Editing an antibody Fv against the RQC P-site tRNA stabilizing factor

The target, the RQC P-site tRNA stabilizing factor of Bacillus subtilis: MRLDKFLKVSRLIKRRTLAKEVADQGRISINGNQAKASSDVKPGDELTVRFGQKLVTVQVNELKDTTKKEEAANMYTILKEEKLGE

The starting Fv: VH: EVQLVQSGAEVKKPGASVKVSCKASGYTLKNDWIHWVRQAPGQGLEWIGGIQYRKGKTIYRRKFQGRVTMTADTSTSTVYMELSSLRSEDTAVYYCARFIFNRLTYWGQGTLVTVSS VL: DVQVTQSPSSLSASVGDRVTITCRSSQSGPAEELRRSLSWYLHKPGKAPQLLIYEASIRLSGVPDRFSGSGSGTDFTLTISSLQPEDFATYYCMQALNNRATFGQGTKVEIK

Predicted structure:
Amino acid sequence: MRLDKFLKVSRLIKRRTLAKEVADQGRISINGNQAKASSDVKPGDELTVRFGQKLVTVQVNELKDTTKKEEAANMYTILKEEKLGE
Amino acid sequence: EVQLVQSGAEVKKPGASVKVSCKASGYTLKNDWIHWVRQAPGQGLEWIGGIQYRKGKTIYRRKFQGRVTMTADTSTSTVYMELSSLRSEDTAVYYCARFIFNRLTYWGQGTLVTVSS
Amino acid sequence: DVQVTQSPSSLSASVGDRVTITCRSSQSGPAEELRRSLSWYLHKPGKAPQLLIYEASIRLSGVPDRFSGSGSGTDFTLTISSLQPEDFATYYCMQALNNRATFGQGTKVEIK
């Protein structure tokens, strides 16, 4: 699944335009390597997303093309959150 | 909350090898990169290379290719940098640091390596 | 190989002075990618280096607002608007792409 699609469908980033922007601005890594909107996302992958000065790391669960909020939240598990500069 | 703790200072003779450790404390790094940087007396910061913690993938500066080896022990949350065929010019403080999003965010305290006859 | 050149190599200044340090990178690539890969560090003797600014212009949380960064393409600037006693140190820019990094030679800021 493309990274930009995963971010939208999983609702990890709720705004579609923000999800594409964050990916294209190098604010997402997949398995420790910087990613782009077209990068492939697979089950078991570890994603780190930068929200301002905050980093959120998630593990990708099963991939589904869904519009349901509860199913979207089940597409990932939050592993940790950390603040830059602390 | 990344904390990186390095092994203590070392004194070596020319031609020997040194192995410096860098232990992550308070968390588990999975896919993160740990890079190594040194500063010789009177010199600037010099990048040596990096290792991707779990996968063991390494990238070395060309200058150090063939003399440096970086390894990871995921059971102890530790990475190692080994530099062989030491010369007096290798006298420096050696740092490990977390590399993420093209920057070095959390640094170890440094390890002084002295190479003298 | 990528070369990163800072100017000046050293400078003398007084508390309260405005200080400007420049950084030029030989790295080729899209200008936005180069800007996002440029960071600034402060280094004092006996201490580990500290990240100040990343993506050329973004201050790390906790860094005072007297520090600012700017630039694009291959030319970047660090400015300290009003130098404080704790700011006397050596400053480095670093260009990093594809998990490789290159430091500038450093700029030593000394008390006048």
């Amino acid at each position: 699944m493309r990274l930009d699609k995963f971010l939208k469908v999983s609702r990890l980033i709720k705004r579609r335009t923000l999800a594409k922007e964050v990916a294209d601005q190098g604010r997402i890594s997949i398995n420790g390597n910087q990613a782009k909107a077209s990068s492939d996302v697979k089950p078991g992958d570890e994603l780190t997303v930068r929200f301002g000065q905050k980093l959120v790391t998630v593990q990708v669960n099963e991939l589904k093309d869904t519009t349901k909020k509860e199913e979207a939240a089940n597409m990932y598990t939050i592993l940790k959150e950390e603040k830059l500069g602390e | 909350e990344v904390q990186l703790v390095q092994s203590g200072a070392e004194v070596k003779k020319p031609g020997a090898s040194v192995k410096v450790s860098c232990k992550a404390s308070g968390y588990t790094l999975k896919n993160d990169w740990i890079h190594w940087v040194r500063q010789a007396p009177g010199q600037g910061l010099e990048w040596i290379g990096g290792i991707q913690y779990r996968k063991g993938k390494t990238i070395y500066r060309r200058k150090f290719q063939g003399r440096v080896t970086m390894t990871a022990d995921t059971s102890t949350s530790t990475v190692y940098m080994e530099l062989s065929s030491l010369r007096s010019e290798d006298t420096a403080v050696y740092y490990c640091a977390r590399f993420i999003f093209n920057r070095l965010t959390y640094w170890g305290q440094g390890t002084l390596v002295t190479v003298s006859s | 190989d990528v070369q990163v050149t800072q100017s000046p190599s050293s400078l003398s200044a007084s508390v309260g002075d405005r200080v400007t340090i420049t950084c030029r990178s030989s790295q080729s690539g899209p200008a936005e990618e180069l800007r996002r890969s440029l960071s600034w560090y402060l280094h004092k003797p006996g201490k580990a280096p500290q990240l100040l600014i990343y993506e050329a212009s973004i201050r790390l949380s906790g860094v005072p607002d007297r520090f600012s960064g700017s630039g694009s393409g291959t030319d970047f600037t660090l400015t300290i608007s009003s130098l404080q006693p704790e700011d006397f140190a050596t400053y480095y820019c670093m260009q990093a792409l594809n998990n490789r990094a290159t430091f500038g030679q450093g700029t030593k800021v000394e008390i006048k």

The site spans the target's Asp24 to Gln34, a strand and loop region from Glu46 to Leu55, and the end of the chain from Leu79 to Glu86. Target residues have no prefix, while binder residues carry H: or L: for the heavy or light chain, numbered sequentially along each. All the structures here are computer predictions, and every outcome is an assessment of the modelled interface, with nothing measured. Each design is compared with the working design, the best so far, which at first is the starting Fv.

1. What happens when H:Gln52→Ala, H:Phe101→Asn and L:Leu60→Tyr are made together? The design ranks lower. The edits shorten a side chain in CDR-H2, remove an aromatic ring from CDR-H3 and add one to CDR-L2. Neither this design nor the starting Fv can be placed reliably on the target, so contacts cannot explain the drop.

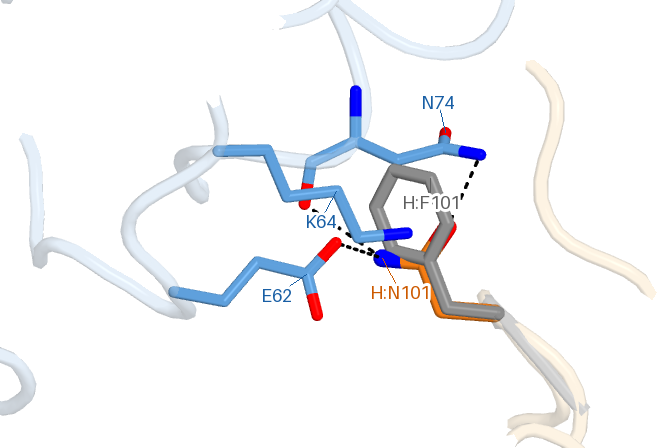
H:Phe101→Asn is shown with the old binder laid onto the new pose, the old side chain gray, the new one orange and target Glu62, Lys64 and Asn74 blue. Only one of the repeated predictions is pictured each time, with dashes for its possible hydrogen bonds; some don't hold up in repeat predictions, and the text doesn't count them.

2. What does L:Leu60→Tyr do by itself? Computed binding goes down. A branched aliphatic side chain becomes a larger ring with a hydroxyl group, and this is unfavorable even without the heavy chain edits. The binding position stays uncertain, leaving the cause open.

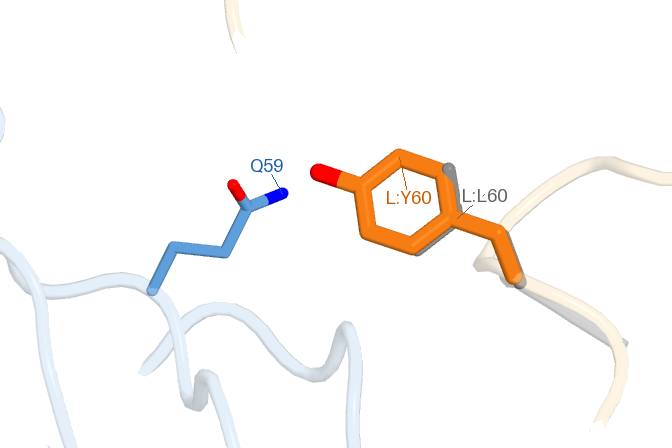
L:Leu60→Tyr appears near target Gln59, with the old binder overlaid on the new pose.

3. How does H:Gln52→Glu fare in CDR-H2? It ranks below the working design. Glutamate keeps roughly the shape of glutamine while adding a negative charge, but there is no dependable picture of what that charge would face.

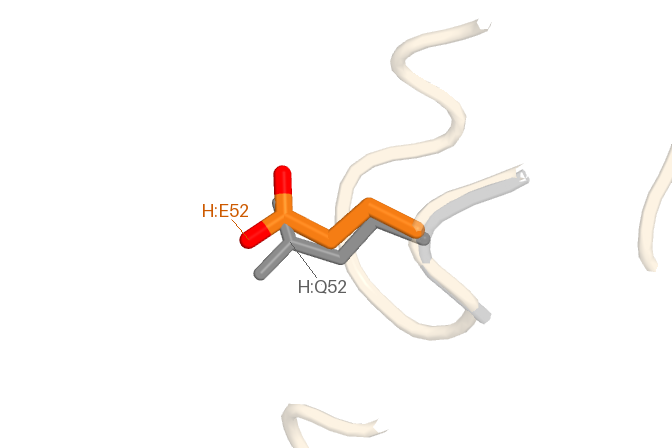
H:Gln52→Glu is shown with the old binder laid onto the new pose and no target residue near enough to draw.

4. What follows from H:Arg98→Asn at the base of CDR-H3? The modelled interface deteriorates. A long, positive side chain becomes a short, neutral amide. With the complex poorly defined both before and after, no particular lost interaction can be named.

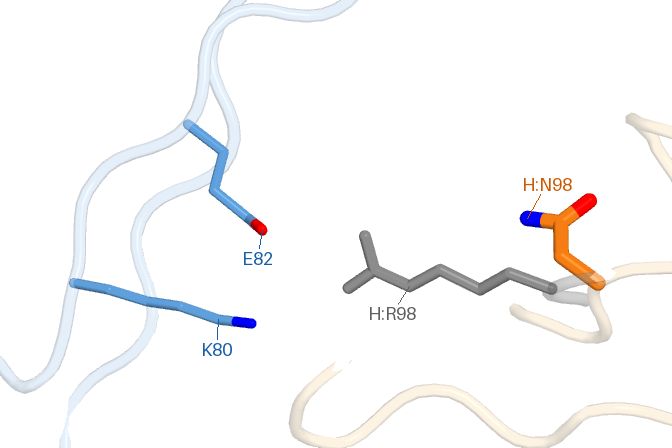
H:Arg98→Asn is drawn with target Lys80 and Glu82.

5. How does CDR-H3 respond to H:Phe101→Glu? Predicted binding falls. A carboxylate is generally much harder to bury than a phenyl ring, which could matter here, although neither model establishes where this residue lies against the target.

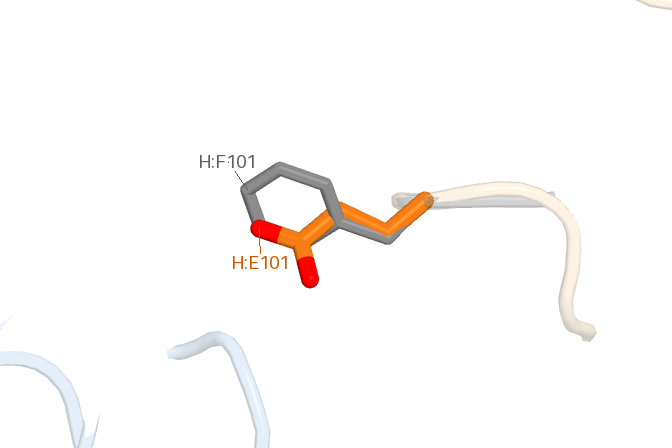
H:Phe101→Glu appears with the old binder superposed on the new pose and no target residue within drawing range.

6. What is the effect of L:Glu55→Tyr in CDR-L2? This design ranks lower. The edit gives up a negative charge for aromatic bulk, and the binder's placement is too doubtful to tell which change counts.

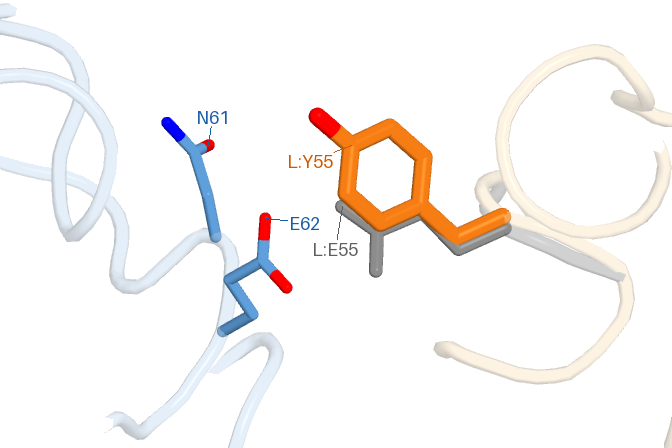
L:Glu55→Tyr is shown beside target Asn61 and Glu62, with the old binder laid onto the new pose.

7. What comes of combining H:Asn31→His, H:Ile100→Gln and L:Leu60→Thr? Computed binding drops. CDR-H1 gains an imidazole ring, while hydrophobic side chains in CDR-H3 and CDR-L2 turn polar. No trustworthy contacts are available, and the effects of the edits cannot be separated.

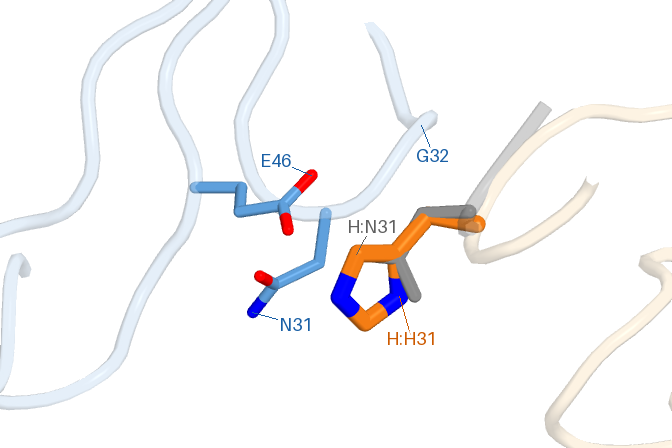
H:Asn31→His is drawn with target Asn31, Gly32 and Glu46.

8. Where does a design with H:Asn31→Ser, H:Trp33→Asn and L:Arg59→Gln stand? It ranks beneath the working design. Two CDR-H1 side chains shrink, one losing a broad indole ring, and CDR-L2 loses a positive charge. The predictions settle on no clear arrangement that would explain the result.

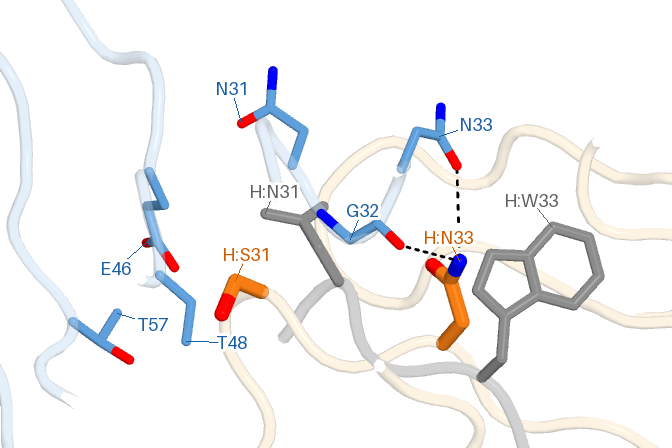
H:Asn31→Ser and H:Trp33→Asn appear with target Asn31, Gly32, Asn33, Glu46, Thr48 and Thr57.

9. What about H:Phe101→Gly with L:Arg36→Asn and L:Ser61→Asn? The modelled interface gets worse. Glycine removes the CDR-H3 ring and allows more backbone freedom, while the asparagines remove a charge from CDR-L1 and add bulk to CDR-L2. How the partners meet remains unresolved, so no single edit takes the blame.

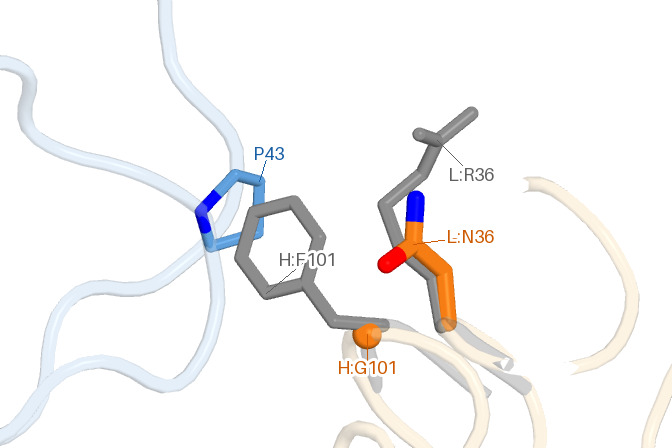
H:Phe101→Gly and L:Arg36→Asn are shown with target Pro43, the old binder overlaid on the new pose.

10. What does L:Asn99→Thr do in CDR-L3? It lowers computed binding. One small polar residue replaces another, with branching now closer to the backbone, but the uncertain models offer no structural reason. The starting Fv is still the working design.

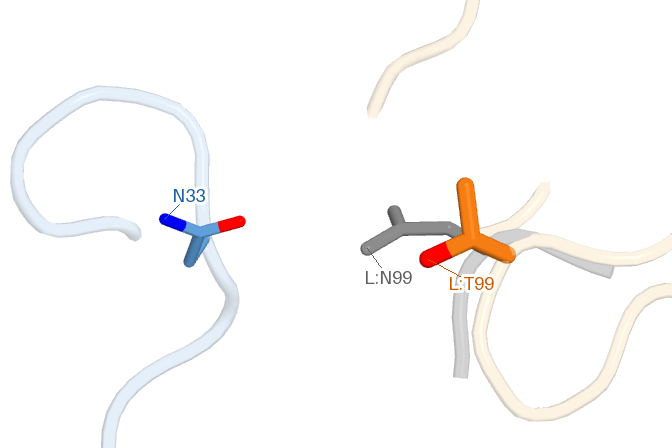
L:Asn99→Thr is drawn beside target Asn33.

11. How does H:Lys30→Arg fare in CDR-H1? The modelled interface improves. Where the lysine version has no reliable placement, H:Arg30 forms a salt bridge with Glu46 and rests against both Glu46 and Leu79 on the target's strands. Lysine is also positive, so charge alone is an unlikely explanation. Arginine's longer reach and flat guanidinium group probably suit this pairing of an acid and a hydrophobic neighbor. The edit is carried forward.

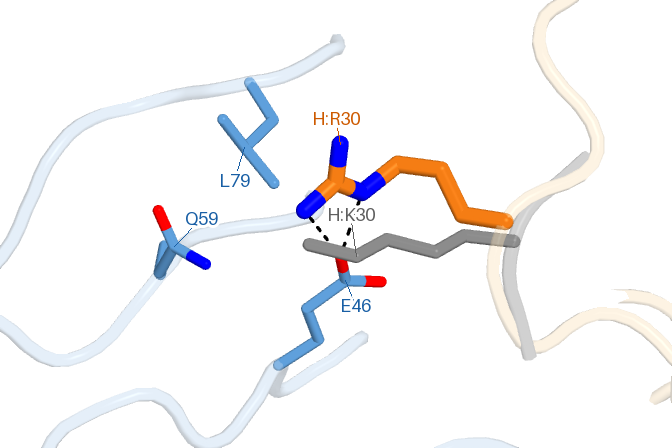
H:Lys30→Arg is shown with target Glu46, Gln59 and Leu79.

12. What happens with H:Gln52→Leu, H:Lys55→Arg and H:Arg103→Phe together? The design ranks far higher. In CDR-H2, H:Gln52 hydrogen-bonds to the backbone of target Asn31, whereas leucine only grazes Asn31 and Gly32. H:Arg55 packs against target Asn31 and hydrogen-bonds to it, where lysine hardly reaches. In CDR-H3, H:Arg103 sits close to the equally positive Arg50, while its replacement lies against Leu84. Elsewhere, L:Glu55 gains a salt bridge with Arg27, L:Ser61 stops packing against Gln53, and L:Asn99 loses its hydrogen bond to Asn33. Trading charge repulsion for hydrophobic contact is a plausible contributor, though no edit is isolated here. All three enter the working design.

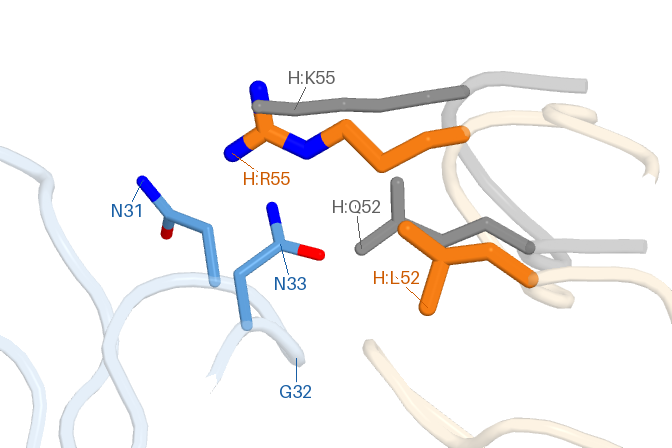
H:Gln52→Leu and H:Lys55→Arg appear with target Asn31, Gly32 and Asn33.

13. What is the effect of H:Thr105→Val in CDR-H3? Computed binding goes up slightly. Threonine makes no consistent contact with the target, whereas valine, similar in shape but with a methyl in place of the hydroxyl, meets Leu84. H:Ile100 also gains packing against Leu55 and Leu84, and H:Tyr106 hydrogen-bonds to the backbone of Gly85, although H:Phe103 loses its contact with Leu84. The small gain may reflect a better nonpolar fit around that leucine. The valine is kept.

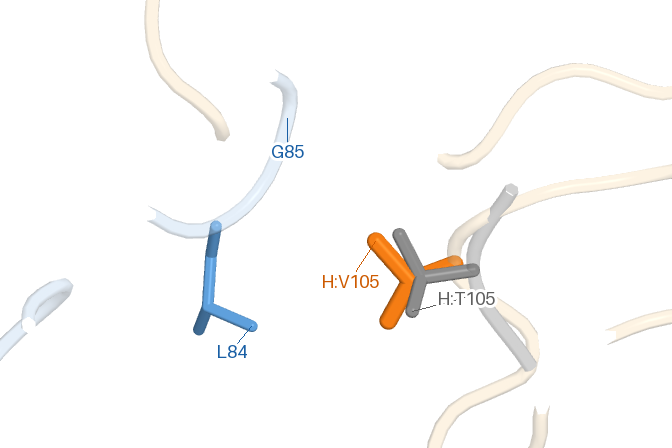
H:Thr105→Val is drawn with target Leu84 and Gly85.

14. How does CDR-H1 respond to H:Arg30→Gln? The modelled interface deteriorates. Arginine's salt bridge and packing give way to glancing contact with Glu46, Leu79 and Lys80. New hydrogen bonds join the H:Asn31 backbone to Glu46 and L:Asn99 to Asn33, and H:Trp33 settles against Gly32. However, H:Phe101 loses its packing with Ser29, as does L:Tyr54 with Leu84. The shorter, neutral amide seems unable to replace arginine's hold on Glu46, and H:Arg30 stays.

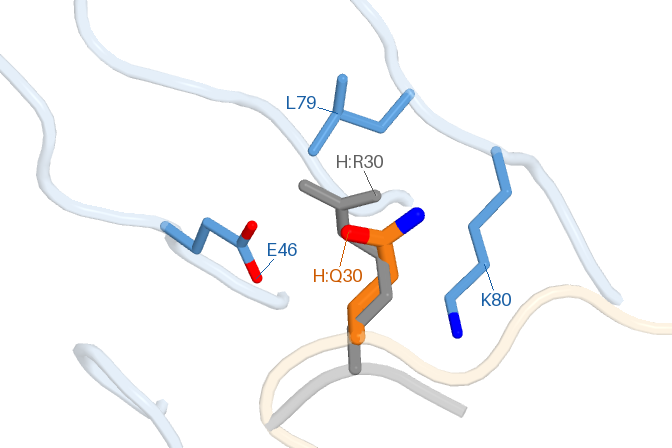
H:Arg30→Gln is shown with target Glu46, Leu79 and Lys80.

15. What does H:Arg30→Thr do at the same position? It ranks lower than the working design. Threonine packs against Leu79 and Lys80 and hydrogen-bonds to Lys80, but the salt bridge to Glu46 is gone. H:Asn31 rearranges its contacts with target Asn31 and Glu46, while H:Ile100 loses packing with Leu84 and H:Phe101 with Leu55. The new contacts apparently do not repay these losses, so the edit is set aside.

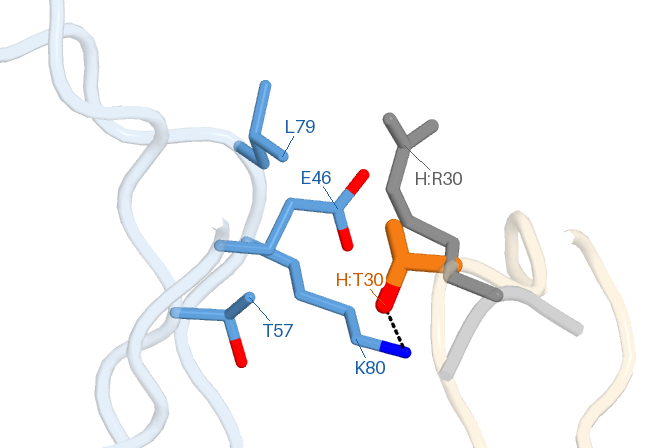
H:Arg30→Thr appears with target Glu46, Thr57, Leu79 and Lys80.

16. What comes of H:Asn31→Thr, H:Lys57→Leu and L:Arg59→Gln? Computed binding goes down. The edited positions explain little: H:Thr31 keeps the contact with target Asn31 and the hydrogen bond to Glu46, against which it now also packs, and L:Gln59 keeps its backbone hydrogen bond to Gln53. H:Leu57 in CDR-H2 loses only a faint touch on Asn33. Farther away, H:Val105 and L:Tyr54 lose packing with Leu84, and H:Tyr106 with Gly85. These losses may outweigh new contacts from H:Trp33 to Gly32, H:Asn102 to Gln34 and H:Phe103 to Leu84. None of the edits is kept.

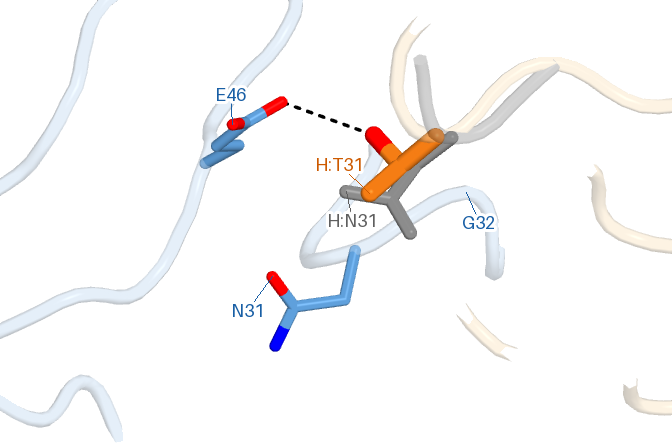
H:Asn31→Thr is drawn with target Asn31, Gly32 and Glu46.

17. How does H:Arg55→Leu fare in CDR-H2? The ranking is essentially unchanged. Leucine only brushes target Asn31, giving up arginine's hydrogen bond and packing, while L:Ser61 gains a hydrogen bond to Glu86. Either the arginine contacts contribute little or the new bond offsets them. The working design retains H:Arg55.

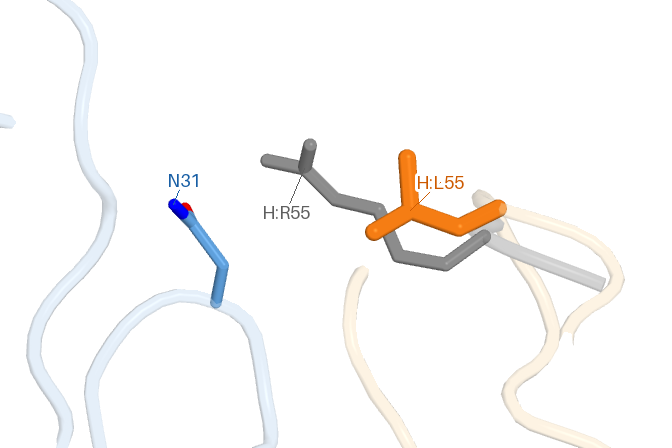
H:Arg55→Leu is shown beside target Asn31.

18. What follows from H:Arg30→Thr, H:Asn31→Phe and H:Leu52→Gln together? The design ranks lower. H:Thr30 touches Glu46 and hydrogen-bonds to it, but lacks the salt bridge and the Leu79 contact. H:Phe31 lies against target Asn31 and Glu46 without asparagine's hydrogen bond, and H:Gln52 regains its bond to the backbone of target Asn31. H:Phe103 picks up Leu84 and L:Tyr54 bonds to Gln53, while H:Arg55 loses target Asn31 and H:Ile100 loses Leu55. Poorer polar pairing with Glu46 would fit the other results at H:30, though these edits cannot be judged separately. The working design stands.

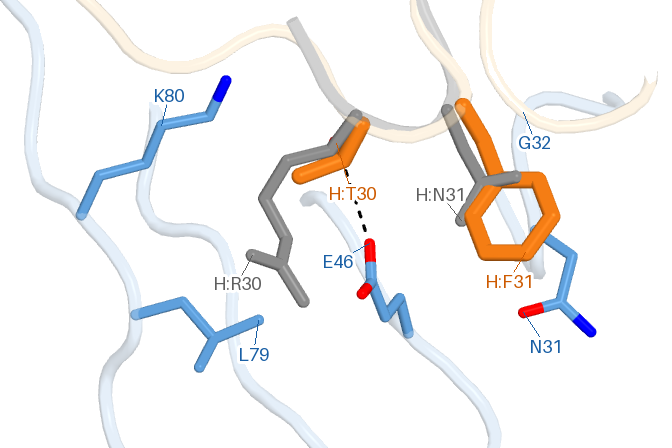
H:Asn31→Phe and H:Arg30→Thr appear with target Asn31, Gly32, Glu46, Leu79 and Lys80.

The best overall is design 13, carrying H:Lys30→Arg, H:Gln52→Leu, H:Lys55→Arg, H:Arg103→Phe and H:Thr105→Val. It ranks far above the starting Fv, and its interface is predicted with moderate confidence.

Its sequence: VH: EVQLVQSGAEVKKPGASVKVSCKASGYTLRNDWIHWVRQAPGQGLEWIGGILYRRGKTIYRRKFQGRVTMTADTSTSTVYMELSSLRSEDTAVYYCARFIFNFLVYWGQGTLVTVSS VL: DVQVTQSPSSLSASVGDRVTITCRSSQSGPAEELRRSLSWYLHKPGKAPQLLIYEASIRLSGVPDRFSGSGSGTDFTLTISSLQPEDFATYYCMQALNNRATFGQGTKVEIK

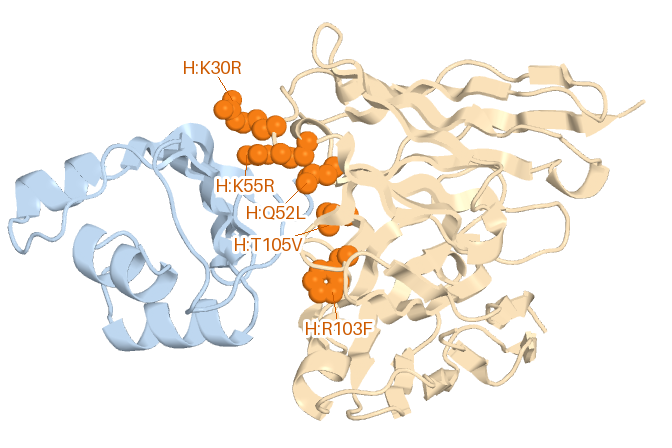
The whole final complex is shown with the target pale blue, the binder pale orange and the side chains that differ from the start as orange spheres.

What does this target want from a binder? The predictions favor matched charges, most clearly arginine at H:30, which pairs with Glu46 and leans on Leu79. H:Arg54 and the polar H:Asn31 also engage Glu46. The acidic L:Glu55 bridges to Arg27 and Arg50, and H:Arg98 pairs with Glu82 despite lying near Lys80.

They also favor nonpolar side chains around Leu84, supplied by H:Ile100, H:Val105, L:Leu60 and the ring of framework residue L:Tyr54. The aromatic H:Phe101 lies across Arg27, Ile28, Ser29, Thr48, Arg50 and Leu55, while H:Trp33, H:Tyr106 and L:Arg36 hydrogen-bond to the target's backbone. H:55 appears tolerant, accepting leucine about as well as arginine.

The models disfavor lysine, glutamine and threonine at H:30, and probably a positive charge at H:103 near Arg50, although that evidence comes from combined edits. With less structural certainty, they also argue against glutamate at H:52 or H:101, asparagine at H:98, tyrosine at L:55 or L:60, and threonine at L:99.